# Mutating a nanobody against septation protein SpoVG

Target, septation protein SpoVG from unclassified Candidatus Omnitrophota (possibly one domain): MIEVVRLFKCEGEGNIKAYADVQVAGEVIIKGLRVIAGESGLFVGMPANKSKKDGKYYDIVIFQGDSKKILEDAVLTAYKAE

Starting nanobody, numbered sequentially: QVQLQESGGGLVQAGSSLRLACAATGSIGTINYMGWYRQAPGKQRGMVAIIGSYGSTLYADSVKGRFTISRDNAKNTVYLQMNSLKPEDTATYYCHATLLTVRGGRVKFYNYWGQGTQVTVSS

The predicted pose of the binder on its target:
């Protein structure tokens, strides 16, 4: 089960609208998910590191298959609830 | 308080279909997940299917392609269409809902369960 445990909305004009932390299986907390305004609407960005090799950001947490959609649904639900 | 009421269970032959419904009533805040879990005698309760408020779904491998979960947010009702039923689908089916609140950045979850409805599939 994926549960959002913290959500903080960002003020300002930037594309990042909120930060969220999620708990997975009641035992693992993944911090620093982002609610991002894209051209096609809101989406959830995973925690990522900037690669020293090419300067690009690469996710360090990956949810596979339907779990990613479930995670995104949960984070966006919490974002809209506040 | 939230109450969950299941309906649609019964006794059917293998290969048949059933449709379960679960309505949420009471002091309904923000519903995060709704779904179905099942428990057969001597086994632990297991996830069958869940659906988020934006329509995302997750299924147990044993039911993929045969079961379909859907949700009517206006009625706070979740449905489980069960096709091609097998004897191994025999279980008590429980509706589950997760509600949440957000206050000062803190998210709290509240879990609610139905009383269960029996599904029995004979060979």
């Amino acid at each position: 089960m994926i549960e959002v445990v913290r959500l903080f909305k960002c003020e300002g004009e930037g594309n990042i609208k909120a930060y969220a932390d999620v708990q997975v299986a009641g035992e693992v907390i993944i911090k620093g998910l982002r609610v991002i305004a894209g051209e096609s609407g809101l989406f959830v960005g995973m925690p990522a590191n900037k690669s020293k090799k090419d300067g690009k950001y690469y996710d360090i947490v990956i949810f596979q298959g339907d779990s990613k959609k479930i995670l995104e649904d949960a984070v966006l639900t919490a974002y809209k609830a506040e | 308080q939230v109450q969950l009421q299941e309906s649609g269970g019964g006794l059917v032959q293998a290969g048949s279909s059933l449709r379960l419904a679960c309505a949420a009533t009471g002091s309904i805040g923000t519903i995060n997940y709704m779904g179905w879990y099942r428990q057969a005698p001597g086994k632990q309760r297991g996830m069958v299917a869940i659906i988020g408020s934006y329509g995302s779904t997750l299924y147990a491998d044993s039911v993929k392609g045969r079961f379909t979960i859907s949700r009517d947010n206006a009625k706070n009702t979740v449905y489980l269409q069960m096709n091609s039923l097998k004897p191994e689908d025999t279980a008590t089916y429980y509706c589950h809902a997760t509600l949440l609140t957000v206050r000062g950045g803190r998210v709290k979850f509240y879990n609610y369960w139905g009383q269960g409805t029996q599904v029995t599939v004979s060979s």

All structures here are modelled, and the effects on binding are computed from them rather than measured.

## Valine in place of Leu100

Problem: What does shortening this CDR3 side chain do?

Solution: Predicted binding is about the same, so the parent sequence stays. Leucine rests against the target's Ala78, while valine only grazes Thr77, Ala78 and Ala81, apparently at little cost.

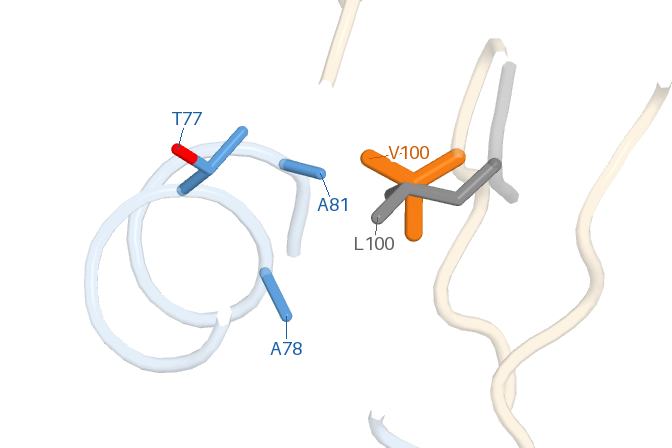
Valine (orange) in place of Leu100 (gray), with target Thr77, Ala78 and Ala81 (blue). These views use one predicted model apiece and draw its polar contacts as dashes; only those that persist from model to model count as bonds in the text.

## Aspartate in place of Tyr54

Problem: How does an acid fare at this CDR2 position?

Solution: The design scores far below the parent sequence and is dropped. Tyrosine lies against Asp73, Leu76 and Thr77 on the target's helix. Aspartate yields no reliable pose, so lost packing and repulsion from Asp73 are only plausible explanations.

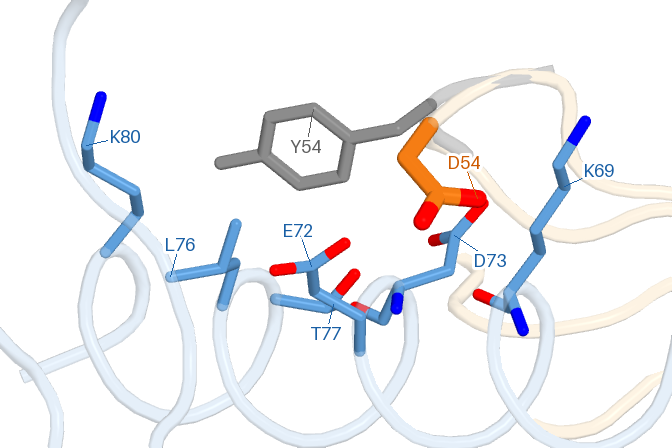
Aspartate in place of Tyr54, overlaid on the earlier pose near target Asp73, Leu76 and Thr77.

## Tyrosine in place of Ser56

Problem: What follows from enlarging this CDR2 residue?

Solution: The mutation is computed to be unfavorable and is discarded. Serine nestles among target Lys69, Ile70 and Asp73, hydrogen bonding to Asp73 through both backbone and hydroxyl. The mutant cannot be placed confidently, but a ring probably cannot reproduce that fit.

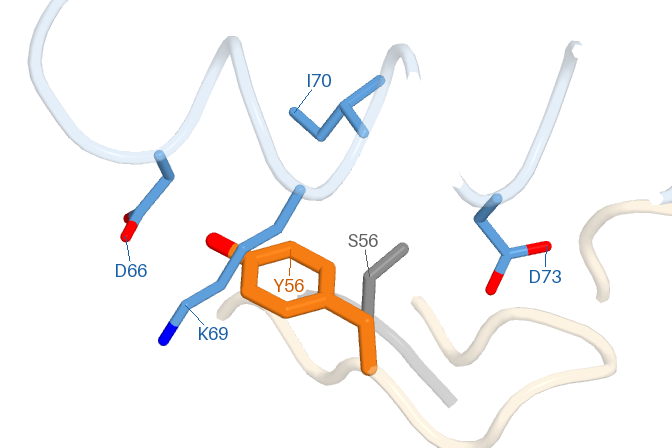
Tyrosine in place of Ser56, near target Lys69, Ile70 and Asp73.

## Tyrosine in place of Ser53

Problem: What does the same exchange do elsewhere in CDR2?

Solution: This is a far better predicted binder and becomes the parent sequence. Serine's hydrogen bond to target Thr77 gives way to ring contacts with Thr77 and Lys80, while the backbone bond to Asp73 survives. Covering more helix likely outweighs the lost bond.

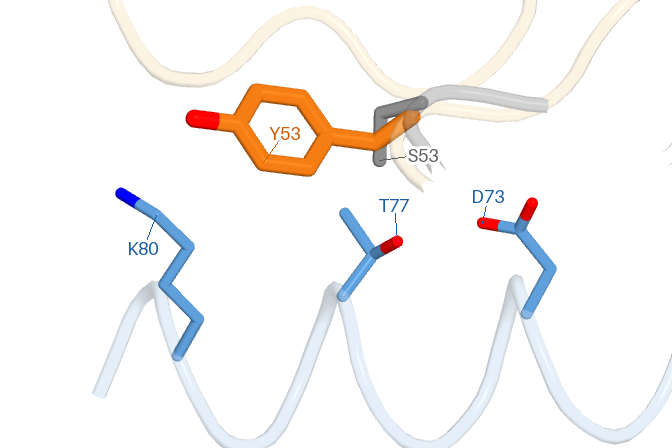
Tyrosine in place of Ser53, with target Asp73, Thr77 and Lys80.

## Leucine in place of Tyr53, serine in place of Gly55

Problem: How do these CDR2 mutations fare together?

Solution: They are predicted to destabilize the complex, and neither is kept. Both backbones still bond to target Asp73, but leucine touches Thr77 without reaching Lys80, and the binder's Tyr33 loses target Met1. Neither mutation can be blamed alone.

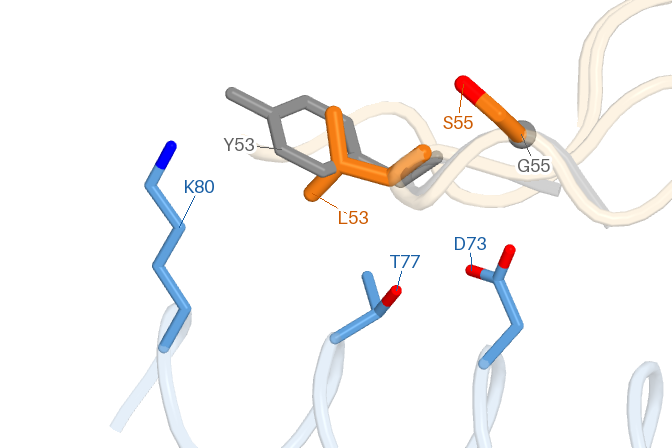
Leucine in place of Tyr53 and serine in place of Gly55, with target Asp73, Thr77 and Lys80.

## Tyrosine in place of Thr30, glutamine in place of Asn32, arginine in place of Leu58, leucine in place of Phe109

Problem: What happens when all three CDRs change?

Solution: The design is expected to be a stronger binder, and all four mutations carry forward. Where leucine skimmed the target, Arg58 forms a salt bridge with Asp66, hydrogen bonds to Ser67 and meets Ile70. Tyr30 touches target Lys80 as well as Ala81, Gln32 shifts from target Thr77 to Ala74, and Leu109 keeps target Glu3 but loses Val4. The charge pair may help, though its contribution is not isolated.

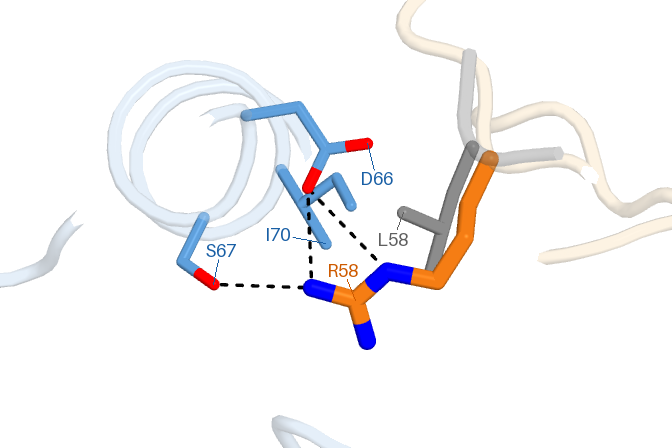
Arginine in place of Leu58, with target Asp66, Ser67 and Ile70.

## Glutamine in place of Ser56, tyrosine in place of Arg58

Problem: How do an amide and a ring suit CDR2?

Solution: The design is a far poorer predicted binder and is dropped. Gln56 loses serine's side-chain bond to target Asp73 and its contact with Ile70. Tyr58 touches target Asp66 and Ile70 without the salt bridge or Ser67 bond. Packing seems unable to replace these polar links.

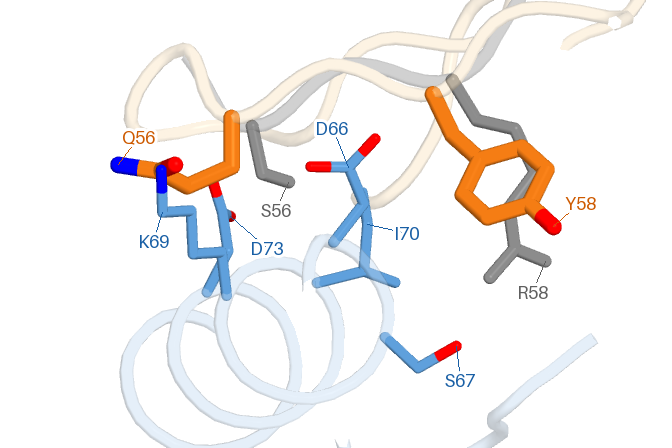
Glutamine in place of Ser56 and tyrosine in place of Arg58, with target Asp66, Ser67 and Asp73.

## Valine in place of Leu100, revisited

Problem: Does this CDR3 mutation behave differently in the current parent sequence?

Solution: It again scores about level and is not kept. Either side chain contacts target Ala78, suggesting that both sizes fit.

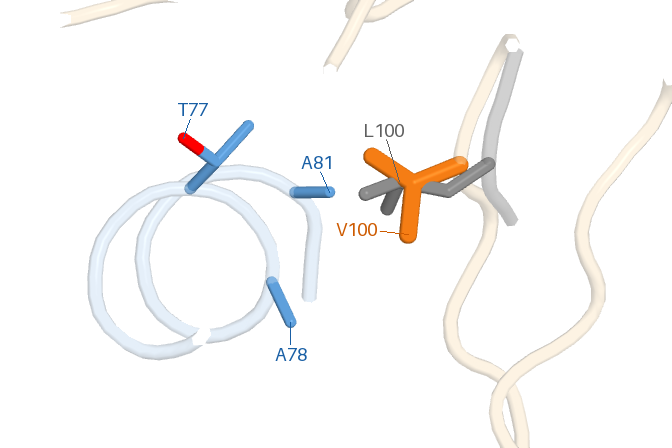
Valine in place of Leu100, with target Thr77, Ala78 and Ala81.

## Glutamate in place of Ile50

Problem: What does a charge do at this hydrophobic CDR2 position?

Solution: The design is expected to be a weaker binder and is discarded. Contact with target Met1 fades, the binder's Tyr33 loses target Ile70, and its Arg58 loses the bonds to target Asp66 and Ser67. The acid may divert that arginine.

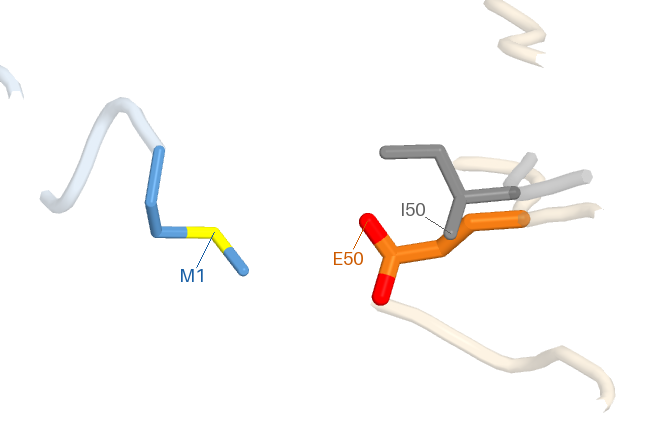
Glutamate in place of Ile50, with target Met1.

## Leucine in place of Tyr54

Problem: Does this CDR2 position need a ring?

Solution: Predicted binding hardly changes, and tyrosine stays. Leucine keeps the backbone bond to target Asp73 and trades Leu76 and Thr77 for Lys80, which the binder's Tyr53 releases. Nonpolar bulk appears sufficient.

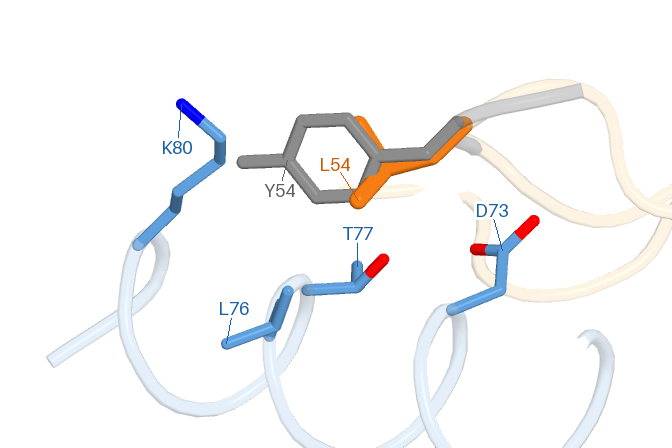
Leucine in place of Tyr54, with target Asp73, Leu76, Thr77 and Lys80.

## Leucine in place of Tyr30, glutamate in place of Gly105

Problem: What comes of pairing these CDR1 and CDR3 mutations?

Solution: The pair is computed to be neutral and is not adopted. Leu30 adds target Thr77, and Glu105 gains a salt bridge to target Arg6 and contact with Phe8. The binder's Val102 loses target Ala78 and Glu82, perhaps cancelling those gains.

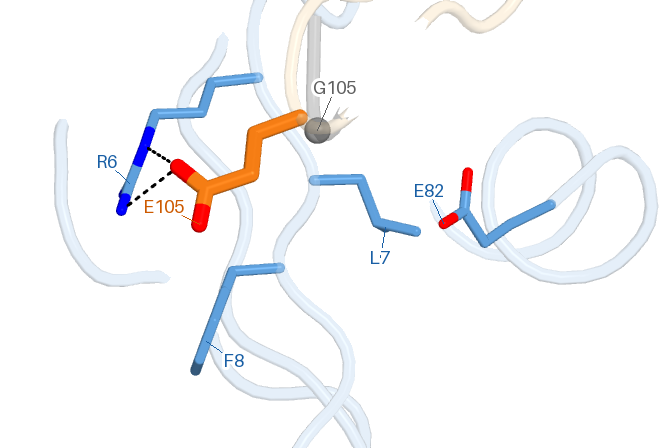
Glutamate in place of Gly105, with target Arg6, Leu7 and Phe8.

## Phenylalanine in place of Tyr33, valine in place of Leu100

Problem: What does trimming side chains in CDR1 and CDR3 do?

Solution: The pair is predicted to stabilize the complex and joins the parent sequence. Phe33 gives up target Met1 and the bond to Ile2's backbone, keeping Ile70 and adding Ala74. Val100 adds target Thr77, and the binder's Gln32 now bonds to the backbone of target Ala74. Valine alone was neutral, which points to phenylalanine or the combination.

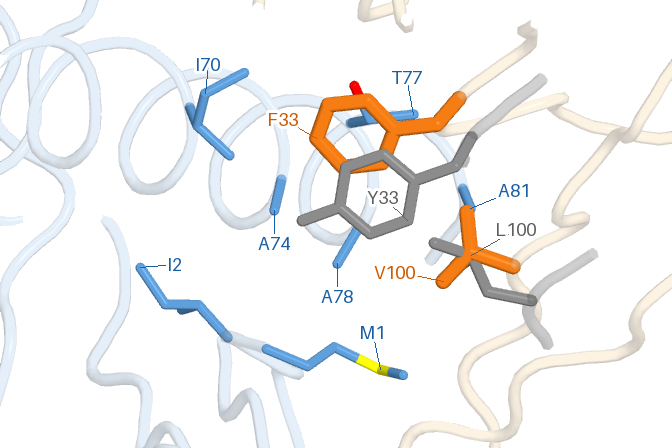
Phenylalanine in place of Tyr33 and valine in place of Leu100, with target Ile70, Ala74, Thr77 and Ala78.

## Alanine in place of Gly29

Problem: Does an added methyl group in CDR1 matter?

Solution: The design scores about level, and glycine remains. Neither residue makes lasting contact with the target.

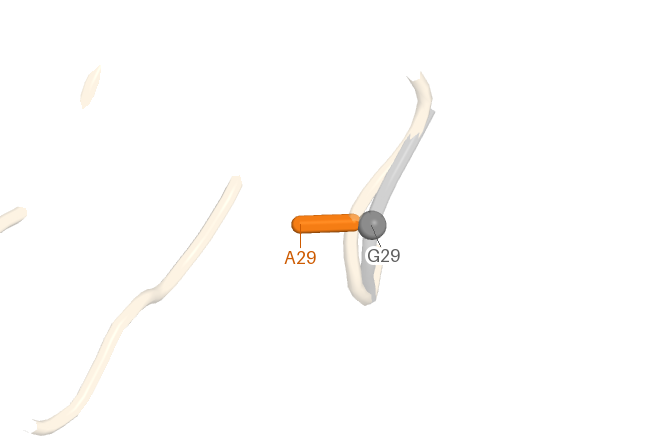
Alanine in place of Gly29, with no target residue nearby.

## Threonine in place of Ile28 and of Leu99

Problem: How does added polarity in CDR1 and CDR3 fare?

Solution: Predicted binding is essentially unchanged, and neither mutation is kept. Neither position steadily engages the target, before or after.

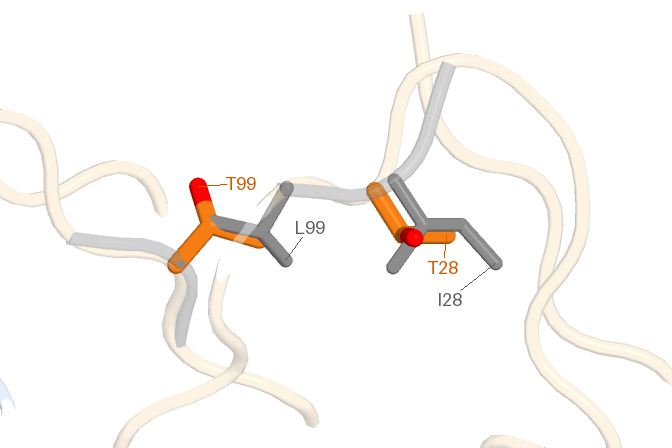
Threonine in place of Ile28 and Leu99, with no target residue nearby.

## Threonine in place of Ile28

Problem: What does the CDR1 mutation do alone?

Solution: It is computed to be neutral and is left out. Position 28 still lacks steady contact. The binder's Arg106 approaches the like-charged target Arg6 without evident penalty.

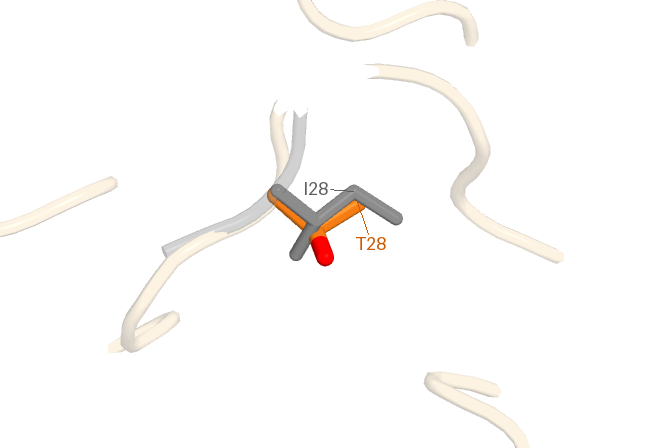
Threonine in place of Ile28, with no target residue nearby.

## Phenylalanine in place of Gln32 and of Tyr54

Problem: What follows from removing polar groups in CDR1 and CDR2?

Solution: The design is expected to be a much weaker binder and is dropped. Phe54 keeps tyrosine's contacts, but Phe32 cannot hydrogen bond to the backbone of target Ala74. The binder's Phe33 and Val100 also lose target Ala74 and Thr77, respectively. Position 32 is the likelier cause, though untested alone.

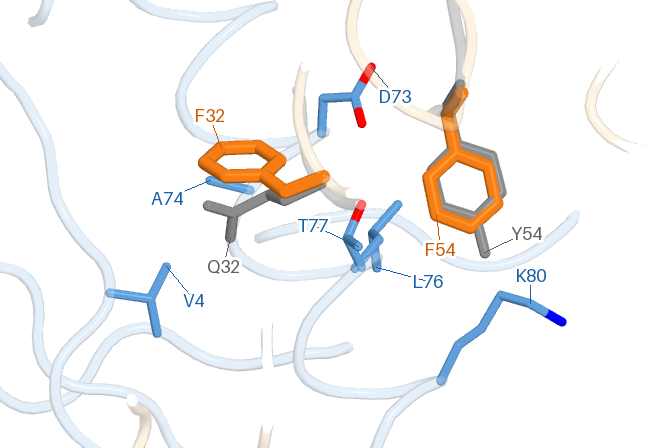
Phenylalanine in place of Gln32 and Tyr54, with target Asp73, Ala74 and Thr77.

## Isoleucine in place of Tyr30, aspartate in place of Tyr54 and of Arg58, leucine in place of Val100

Problem: How do two CDR2 acids fare alongside aliphatic mutations in the other loops?

Solution: The set is computed to be highly unfavorable and is discarded. No dependable pose emerges. The acids replace partners of target Asp73 and Asp66, so repulsion is plausible, consistent with the earlier Asp54 design.

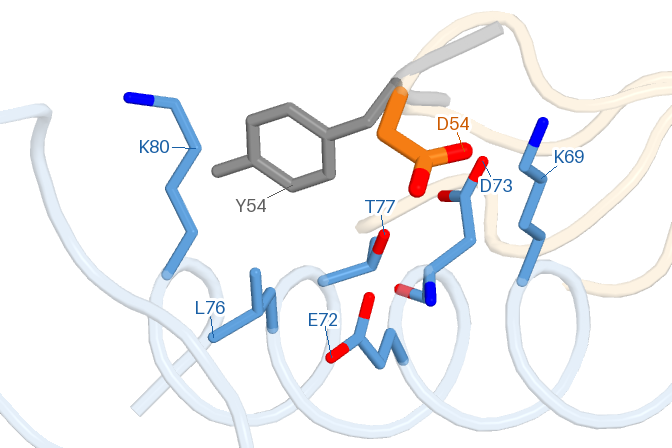
Aspartate in place of Tyr54, overlaid on the earlier pose near target Glu72, Asp73 and Leu76.

## Isoleucine in place of Tyr30, leucine in place of Tyr53

Problem: What happens when these CDR1 and CDR2 rings become aliphatic?

Solution: The design is a comparable predicted binder, and both tyrosines stay. Ile30 retains target Lys80 and Ala81, and Leu53 this time reaches target Lys80 as well as Thr77. Leucine's earlier setback may therefore reflect the accompanying Ser55 or the different parent sequence.

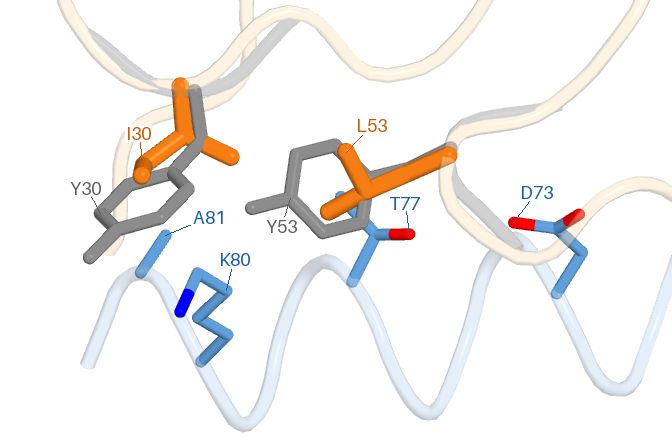
Isoleucine in place of Tyr30 and leucine in place of Tyr53, with target Thr77, Lys80 and Ala81.

## Tyrosine in place of Ile31, methionine in place of Ile50, phenylalanine in place of Tyr54 and of Ser56

Problem: How does this reworking of CDR1 and CDR2 fare?

Solution: It scores below the parent sequence and is dropped. Positions 31 and 50 make little or no contact either way. Phe54 adds target Lys80 and Phe56 adds target Asp66, but serine's hydroxyl bond to Asp73 disappears, as does the binder's Arg58 bond to target Ser67. These losses may outweigh the extra packing.

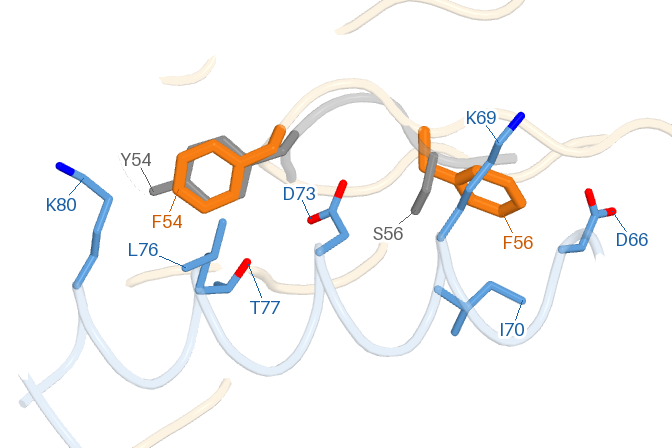
Phenylalanine in place of Tyr54 and Ser56, with target Asp66, Asp73 and Lys80.

## What this target wants from a binder

The best design is the one that introduces Phe33 and Val100, and it also carries Tyr30, Gln32, Tyr53, Arg58 and Leu109. It is a far better predicted binder than the start, with a confidently modelled interface.

Final sequence: QVQLQESGGGLVQAGSSLRLACAATGSIGYIQFMGWYRQAPGKQRGMVAIIGYYGSTRYADSVKGRFTISRDNAKNTVYLQMNSLKPEDTATYYCHATLVTVRGGRVKLYNYWGQGTQVTVSS

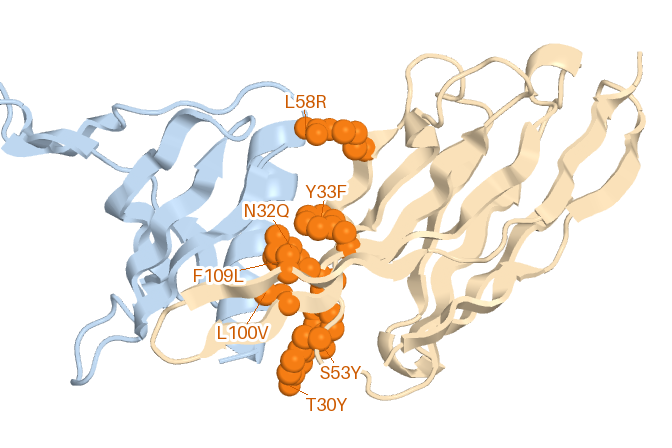
The final complex, with the target pale blue, the binder pale orange and mutated side chains as orange spheres.

The predictions favor polar anchors along the target's helix. The backbone of binder residues 53 to 56 and the small Ser56 side chain hold target Asp73, Arg58 pairs with target Asp66 and Ser67, and Gln32 bonds to the backbone of target Ala74.

Around these anchors, they favor aromatic or sizeable aliphatic side chains at binder positions 30, 53 and 54, and phenylalanine at 33 together with valine at 100. In CDR3, Gly105 and Val107 make backbone bonds to the target's strand at Leu7 and Val5.

They disfavor acids at binder positions 50 and 54 and bulk at 56. Designs that replace Gln32 or Arg58 also fare poorly, although those mutations always come with others.